The target is a DUF306 domain-containing protein from Actinomycetota, possibly just one domain of it.

Target sequence: MRTTRRGAAVFLSLAAILAGCSSAHEERTLAGTSWQLVTIESSDDEQGSTAVPDPTKFTVEFGTDDKAFFQLDCNRGNGGYTVEPSADGSGSVSFGPIATTMMLCPQPSLDQEVATALSNVAGYLFQDDRLHLSLKADGGILTWKPAP

Its site combines a strand, neighbouring loops and a helix. The binder is a 69-residue miniprotein.

Starting binder: QNNFEPIVKGPKAMKVVRAFLKENGGKVDPAKLMKWLEKKMAETDDEELKEDLADVYEQAKAEYARQNQ

Backbone model:
């Protein structure tokens, strides 16, 4: 009789409570997310920043298979991506060689400027509802809002 | 109808192909593109750029063959 009163059921409940205290879901990750470009900040731009007139024309989708997909105005692109988190919501990210369709979009277009910037991405930061992709050598920042 | 849209990898190769598009009003004639790429590959010692341009050249060659069946 006394051996059955020492059942581990109480310990199973405590283990479940501890597992429920994990914050694993609150990690901000790039994989499985999609974004629309809002602002281009470039060290070469004497104005400092450029607002993207139509964010729906400039998108990135981060796949769960280490592949990213881009809309670049009238062109579509893809490349591999690699992420190394350094803190919650930030770290390094780089794209492998980006391949795109090559059509001449209606002018003026930001397609060439954005494609060049994407090849120079080196870091990411989630802040509020924005994704900031920083460029190597302090070259600028691409700021994105969530896509639907 | 010519709806050939080459896929280009790498920022240097994109610049080369974009210059072709601008000179040709956005029209991509496979034969003209092949001649353009042969010239550009001959003008550079950058092996990565040559490889990326060669990929575009093979696309143009396949399209030329398709159009002249």

Initially, binder P6, V8 and G10 form backbone hydrogen bonds with target M102, T100 and I98, respectively. From the binder's first helix, M14, V17, R18 and L21 gather around target M102.

Every effect on binding described here comes from a computed assessment of a modelled structure, with neither structures nor outcomes measured experimentally. Each mutant is made from and compared with the template, the best design so far. All mutations are in the binder, and residues numbered above 69 belong to the target.

## Mutant 1

Binder P6 bonds to the backbone of target M102, L21 rests against M102 and M103, and G25 grazes L104. What do P6L, L21F and G25N do together?

Prediction: Computed binding goes down. L6 keeps the backbone bond, but F21 touches only M102, N25 makes no lasting contact, and binder E5 shifts from M103 to T101. Poorer coverage of target M103 may be the cost.

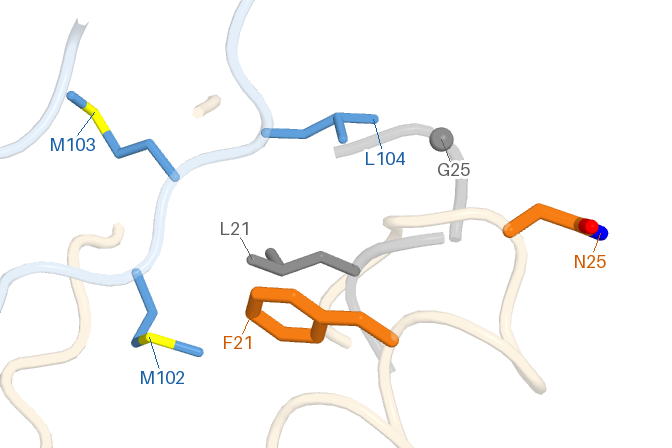
L21F and G25N near target M102, M103 and L104, with old side chains gray, new ones orange and target residues blue. Here and below, any dashes link polar atoms that lie close in one sampled model; the discussion ignores those that don't recur across predictions.

## Mutant 2

Binder I7 lightly brushes target A99, T100 and T101, while loop residue K27 has no stable contact. How do I7T and K27P fare?

Prediction: Predicted binding is essentially unchanged, and the template stays. T7 settles against A99, while binder L21 loses M103. Threonine, branched like isoleucine, probably suits the strand comparably well.

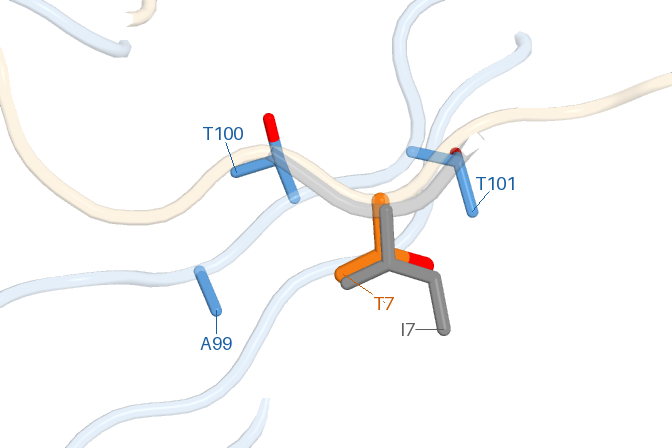
I7T beside target A99, T100 and T101.

## Mutant 3

Binder M14 lies against target A99, T100 and M102. R18 contacts M102, forms a salt bridge with D111 and hydrogen-bonds to Q112. What follows from M14N and R18K?

Prediction: This is a much poorer predicted binder, with no reliable placement on the target. Short, polar asparagine may be unable to replace methionine's nonpolar packing, although its effect is not separated from lysine's.

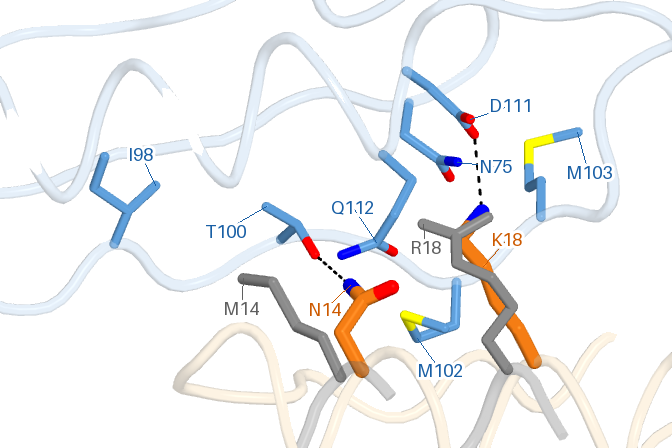
M14N and R18K with target residues including T100, M102, D111 and Q112.

## Mutant 4

On the binder strand, I7 skims target A99 through T101, and K9 leans on P97 and A99. In the helix, R18 engages M102, D111 and Q112. What happens with I7V, K9E and R18Y?

Prediction: Computed binding falls steeply, and the binding position becomes uncertain. Reversing the charge at position 9 and removing the positive partner of target D111 are both plausible causes.

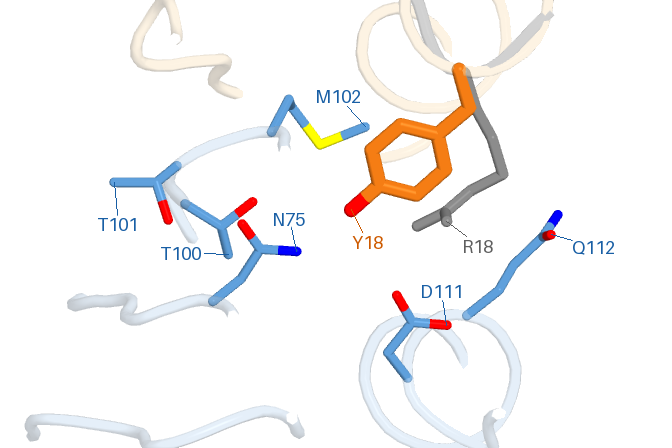
R18Y laid onto the template's pose, near target M102, D111 and Q112.

## Mutant 5

Binder K9 touches target P97 and A99, M14 covers A99, T100 and M102, and L21 meets M102 and M103. What is the effect of K9E, M14L and L21M?

Prediction: The combination is expected to reduce affinity greatly, and no dependable complex emerges. K9E recurs here, but the two hydrophobic swaps also change side-chain branching, which could disturb the fit around M102.

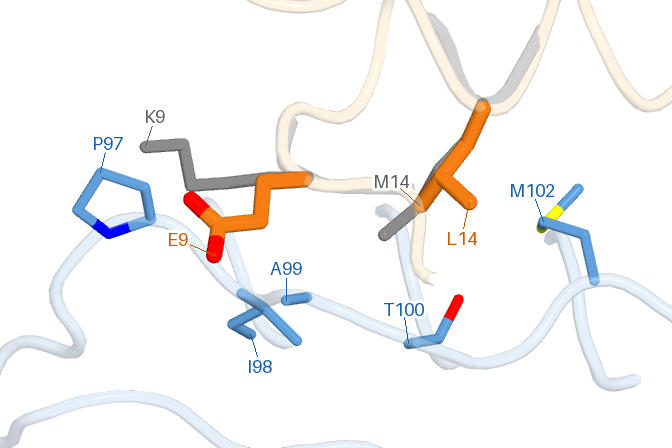
M14L and K9E overlaid on the template's pose, with target P97, A99, T100 and M102.

## Mutant 6

Binder P6 pairs with the backbone of target M102, L21 contacts M102 and M103, and loop residue G26 just reaches L104. How do P6S, L21W and G26L compare?

Prediction: Predicted binding is sharply reduced, without a trustworthy pose. Tryptophan and leucine add considerable bulk near the target loop and might crowd it.

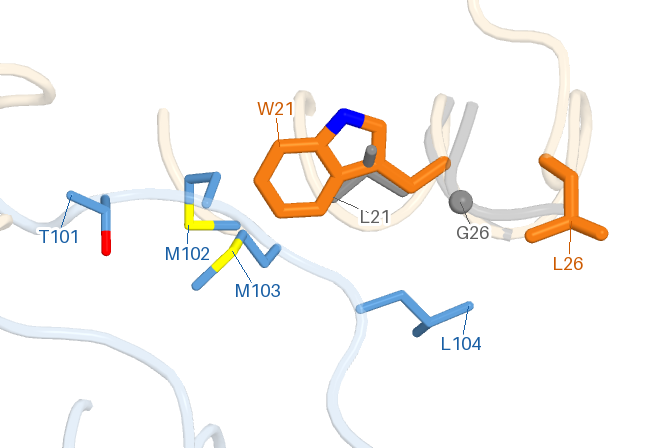
L21W and G26L placed on the template's pose, beside target M102, M103 and L104.

## Mutant 7

Binder M14 and R18 both flank target M102, and R18 also bonds with D111 and Q112. What results from M14L and R18W?

Prediction: Computed binding drops a long way, and the new contacts cannot be assigned reliably. Tryptophan cannot form a salt bridge with D111, which may contribute alongside the altered shape at position 14.

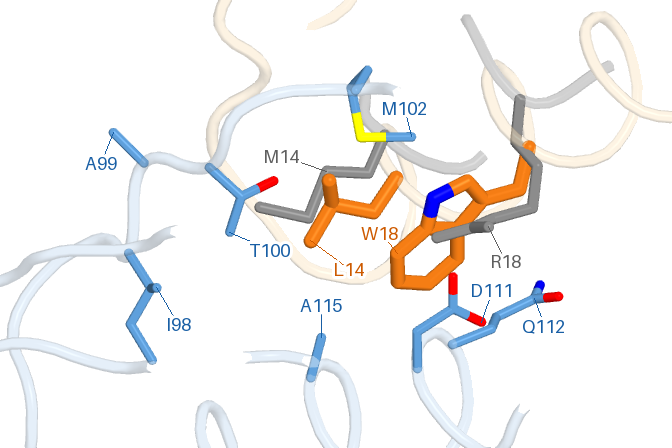
M14L and R18W with target T100, M102, D111, Q112 and nearby residues.

## Mutant 8

Binder K9 sits against target P97 and A99, R18 pairs with D111, and K27 lacks a regular target partner. What do K9P, R18H and K27V bring?

Prediction: The mutant is a far poorer predicted binder, with no well-defined pose. Proline may distort the pairing strand, and histidine, shorter than arginine and mostly neutral, is probably a weak partner for D111.

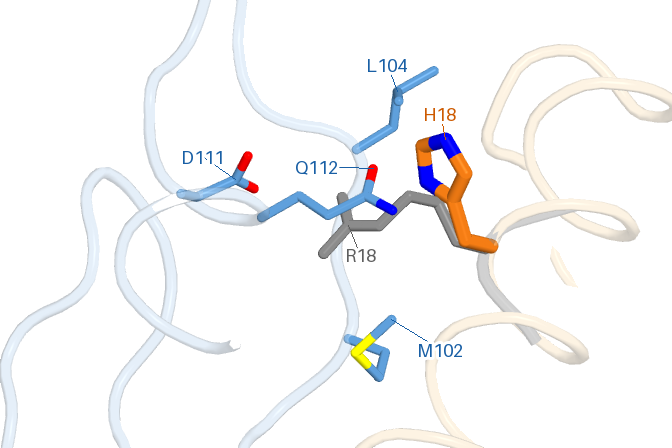
R18H superimposed on the template's pose, with target M102, L104, D111 and Q112.

## Mutant 9

Binder M14, V17 and R18 all contact target M102, with R18 also reaching D111 and Q112. How does the design respond to M14R, V17I and R18K?

Prediction: Predicted binding is reduced. R14 touches T100, M102 and Q112 and hydrogen-bonds to the I98 backbone, while binder G10 loses its own bond to I98. I17 retains M102, and K18 touches Q112 without a salt bridge. Arginine at position 14 may compete with the strand pairing.

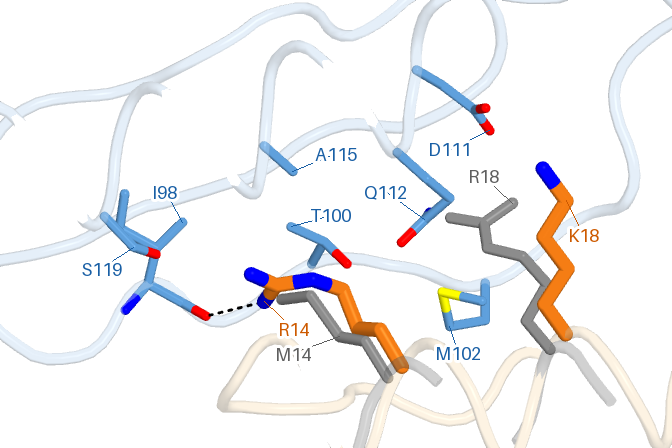
M14R and R18K among target I98, T100, M102, D111 and Q112.

## Mutant 10

Binder K9 lies along target P97 and A99, whereas helix residue K15 makes no consistent contact. What comes of K9L and K15R?

Prediction: The pair is expected to reduce affinity markedly, leaving the pose unresolved. Because K15R is conservative, suspicion falls on K9L, hinting that position 9 prefers a long, positive side chain.

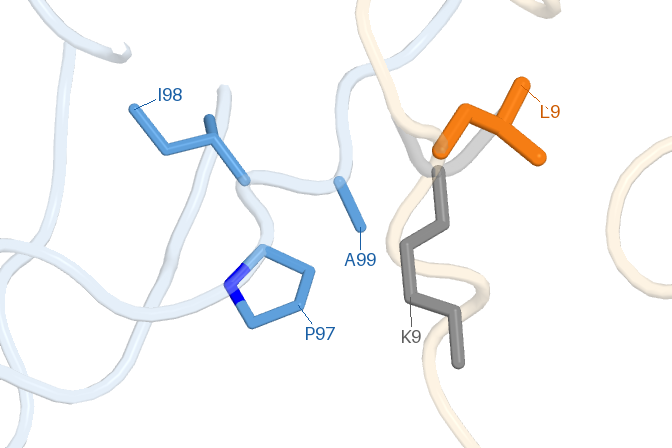
K9L laid onto the template's pose, next to target P97, I98 and A99.

## Mutant 11

Binder K9 contacts target P97 and A99, R18 bonds with D111 and Q112, and L21 covers M102 and M103. Where do K9L, R18N and L21R lead?

Prediction: Computed binding goes down heavily, with no credible placement. Positive charge leaves positions 9 and 18 and appears beside the target methionines, and any of these changes could be responsible.

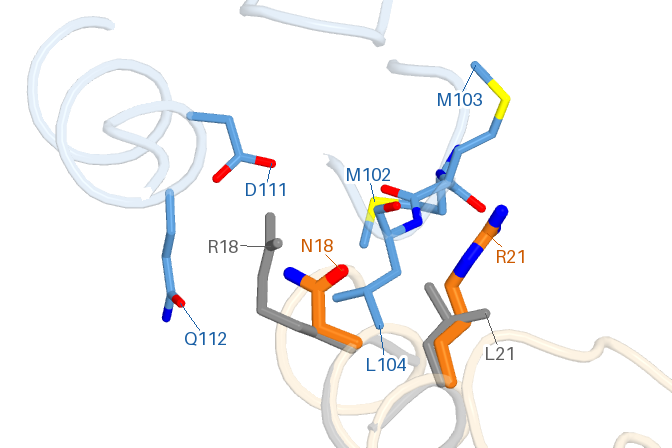
L21R and R18N overlaid on the template's pose, with target M102, M103, D111 and Q112.

## Mutant 12

Binder E23, in the first helix, has no persistent contact with the target. Does E23Q alter the computed binding?

Prediction: Predicted binding is about unchanged, so the mutation is not kept. Q23 also stays out of the interface, suggesting that this charge matters little.

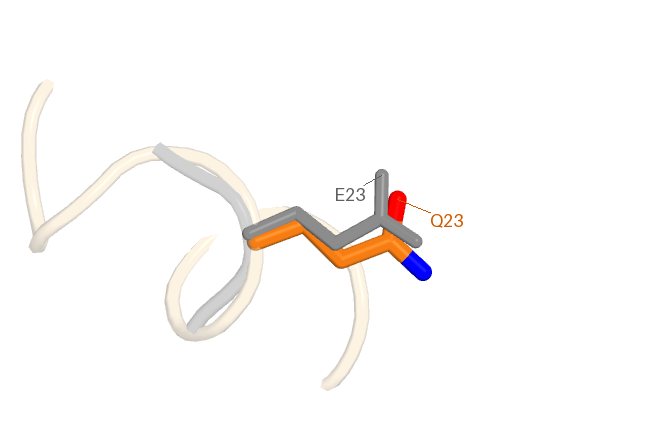
E23Q, with no target residue close enough to draw.

## Mutant 13

Binder P6 bonds to the target M102 backbone, K9 meets P97 and A99, and R18 engages M102, D111 and Q112. What about P6N, K9F and R18Y?

Prediction: Predicted binding is greatly reduced, and the arrangement is too uncertain to read. As in several earlier mutants, positions 9 and 18 both lose their positive charge, a possible shared cause.

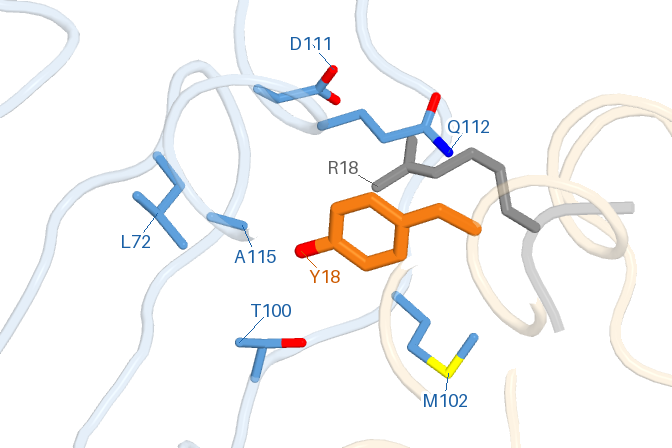
R18Y with target residues including T100, M102, D111 and Q112.

## Mutant 14

Binder D52 sits in the third helix without a stable target contact. What does D52Y do?

Prediction: The mutation is expected to enhance affinity and becomes part of the template. Y52 brushes target P97, and binder P11 gains contact with S119. Aromatic rings often sit well against proline, though such a light touch may not explain the whole gain.

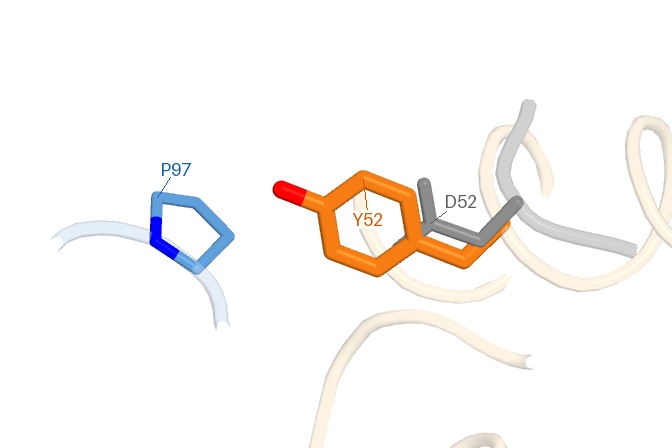
D52Y near target P97.

## Mutant 15

Binder G26, in the loop after the first helix, makes glancing contact with target L104. How does G26K fare?

Prediction: This is a much poorer predicted binder. K26 finds no lasting target partner, and the contacts alone do not explain so large a drop. The loop may need a backbone conformation that glycine adopts most easily, which would also fit the result with G26L.

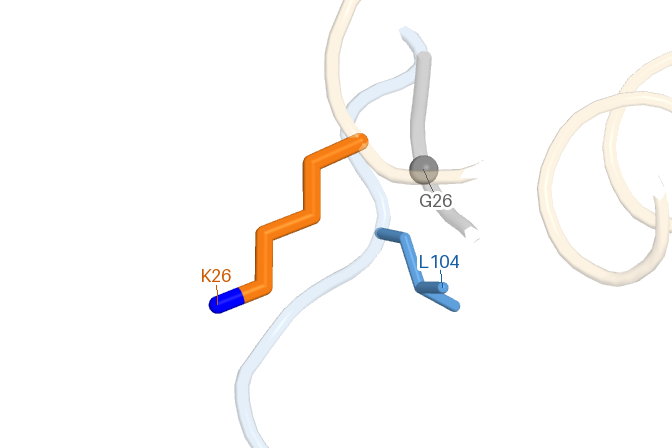
G26K near target L104.

## Mutant 16

Binder I7 only skims target A99 through T101, while K9 rests on P97 and A99. What happens when I7T is paired with K9R?

Prediction: Computed binding goes up, and both mutations join D52Y in the template. T7 contacts T100, R9 retains P97 and A99, and binder Y52 and V56 now press against P97 and M102, respectively. P6 trades its M102 backbone bond for packing, E5 loses M103, and M14 loses M102.

Arginine keeps the charge while offering a broader, flat tip. It may be the main contributor, since I7T changed little earlier, but that was alongside K27P and before D52Y.

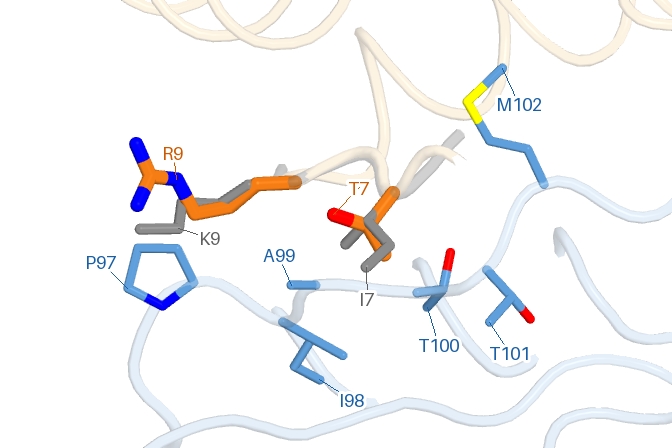
I7T and K9R along target P97 through M102.

## Mutant 17

Binder W36 belongs to the second helix and has no sustained target contact. What is the effect of W36Y?

Prediction: Predicted binding is strongly reduced. Y36 stays off the target too, yet the interface shifts. Binder E5, P6 and M14 recover the interactions lost in the previous mutant, but P6 and T7 lose their packing and R18 loses a hydrogen bond to target Q107. Tryptophan may support the fold that positions these residues.

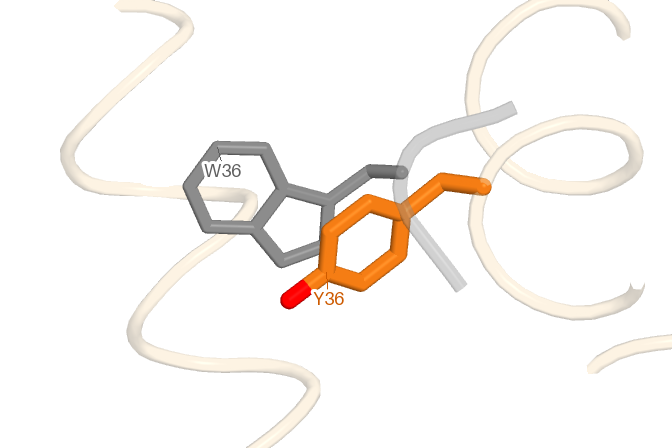
W36Y, with no target residue within drawing range.

## Mutant 18

In the current template, binder R9 contacts target P97 and A99, and L21 contacts M102. What follows from R9M and L21F?

Prediction: Computed binding falls sharply, and no convincing pose is found. Methionine is long but uncharged, consistent with a need for positive charge at position 9. However, L21F was also part of an earlier loss and may contribute.

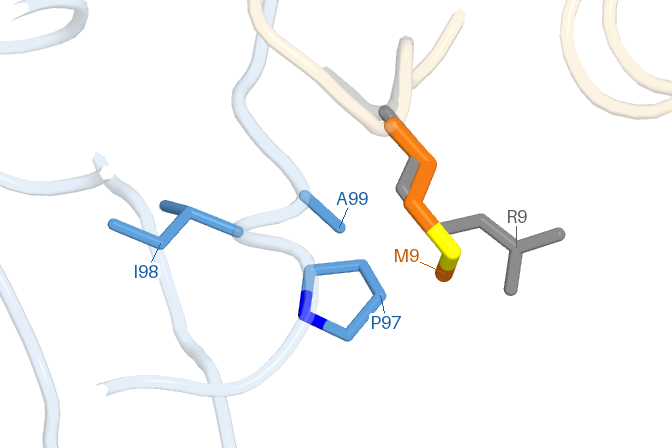
R9M beside target P97, I98 and A99.

## Mutant 19

Binder M14 now touches target I98 and T100. R18 forms a salt bridge with D111 and hydrogen-bonds to Q107 and Q112, and K22 lies against L104. What do M14F, R18K and K22L do together?

Prediction: Predicted binding is improved, and this mutant becomes the template. F14 spans T100, M102, D111 and Q112, K18 keeps the salt bridge, and L22 contacts L104 and Q107. Binder E5 regains M103 and P6 regains its backbone bond, while P6 and V56 stop packing against M102.

Phenylalanine plausibly fills the space between the target's strand and helix, and leucine offers L104 a nonpolar partner. R18K also appears in poorer mutants, so its effect may depend on its neighbours, and no single mutation can take the credit.

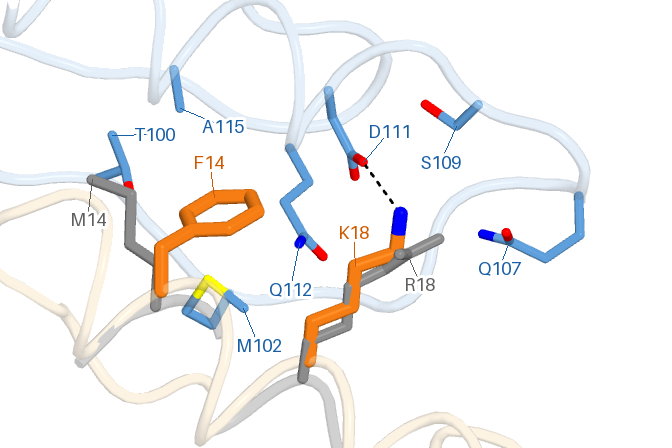
M14F and R18K with target T100, M102, Q107, D111 and Q112.

## The resulting design

Mutant 19 is the best design overall and a far better predicted binder than the start. It carries I7T, K9R, M14F, R18K, K22L and D52Y.

Final binder: QNNFEPTVRGPKAFKVVKAFLLENGGKVDPAKLMKWLEKKMAETDDEELKEYLADVYEQAKAEYARQNQ

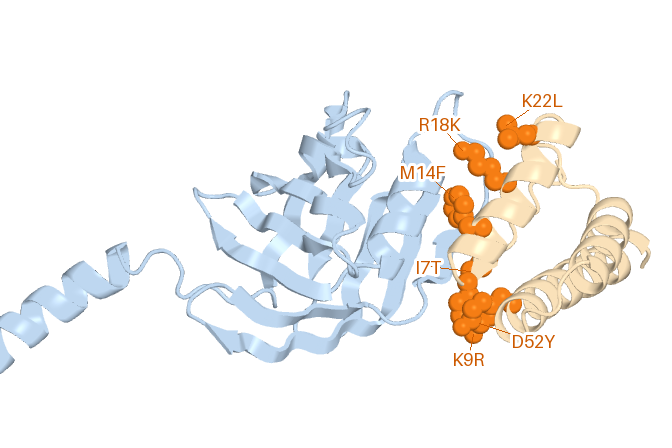
The whole final complex, with the target pale blue, the binder pale orange and side chains that differ from the start as orange spheres.

## What the target wants

The predictions favor a binder that pairs with the target backbone, using positions 6, 8 and 10 to bond with M102, T100 and I98. Along this stretch, position 7 accepts threonine or isoleucine, and position 9 does best with arginine or lysine beside target P97, although no salt bridge explains that preference. Tyrosine at position 52 adds further contact with P97.

On the first helix, they favor nonpolar side chains around target M102 through L104: phenylalanine at 14, valine at 17, and leucine at 21 and 22, helped by V8 from the strand. Position 18 is best given a lysine or arginine that can reach target D111.

The computed results argue against removing the positive charge at 9 or 18, placing polar residues at 14, or replacing L21, though these lessons all come from combined mutations. Single mutations support keeping G26 and W36, which touch the target little or not at all but may hold the binder in the shape this site needs.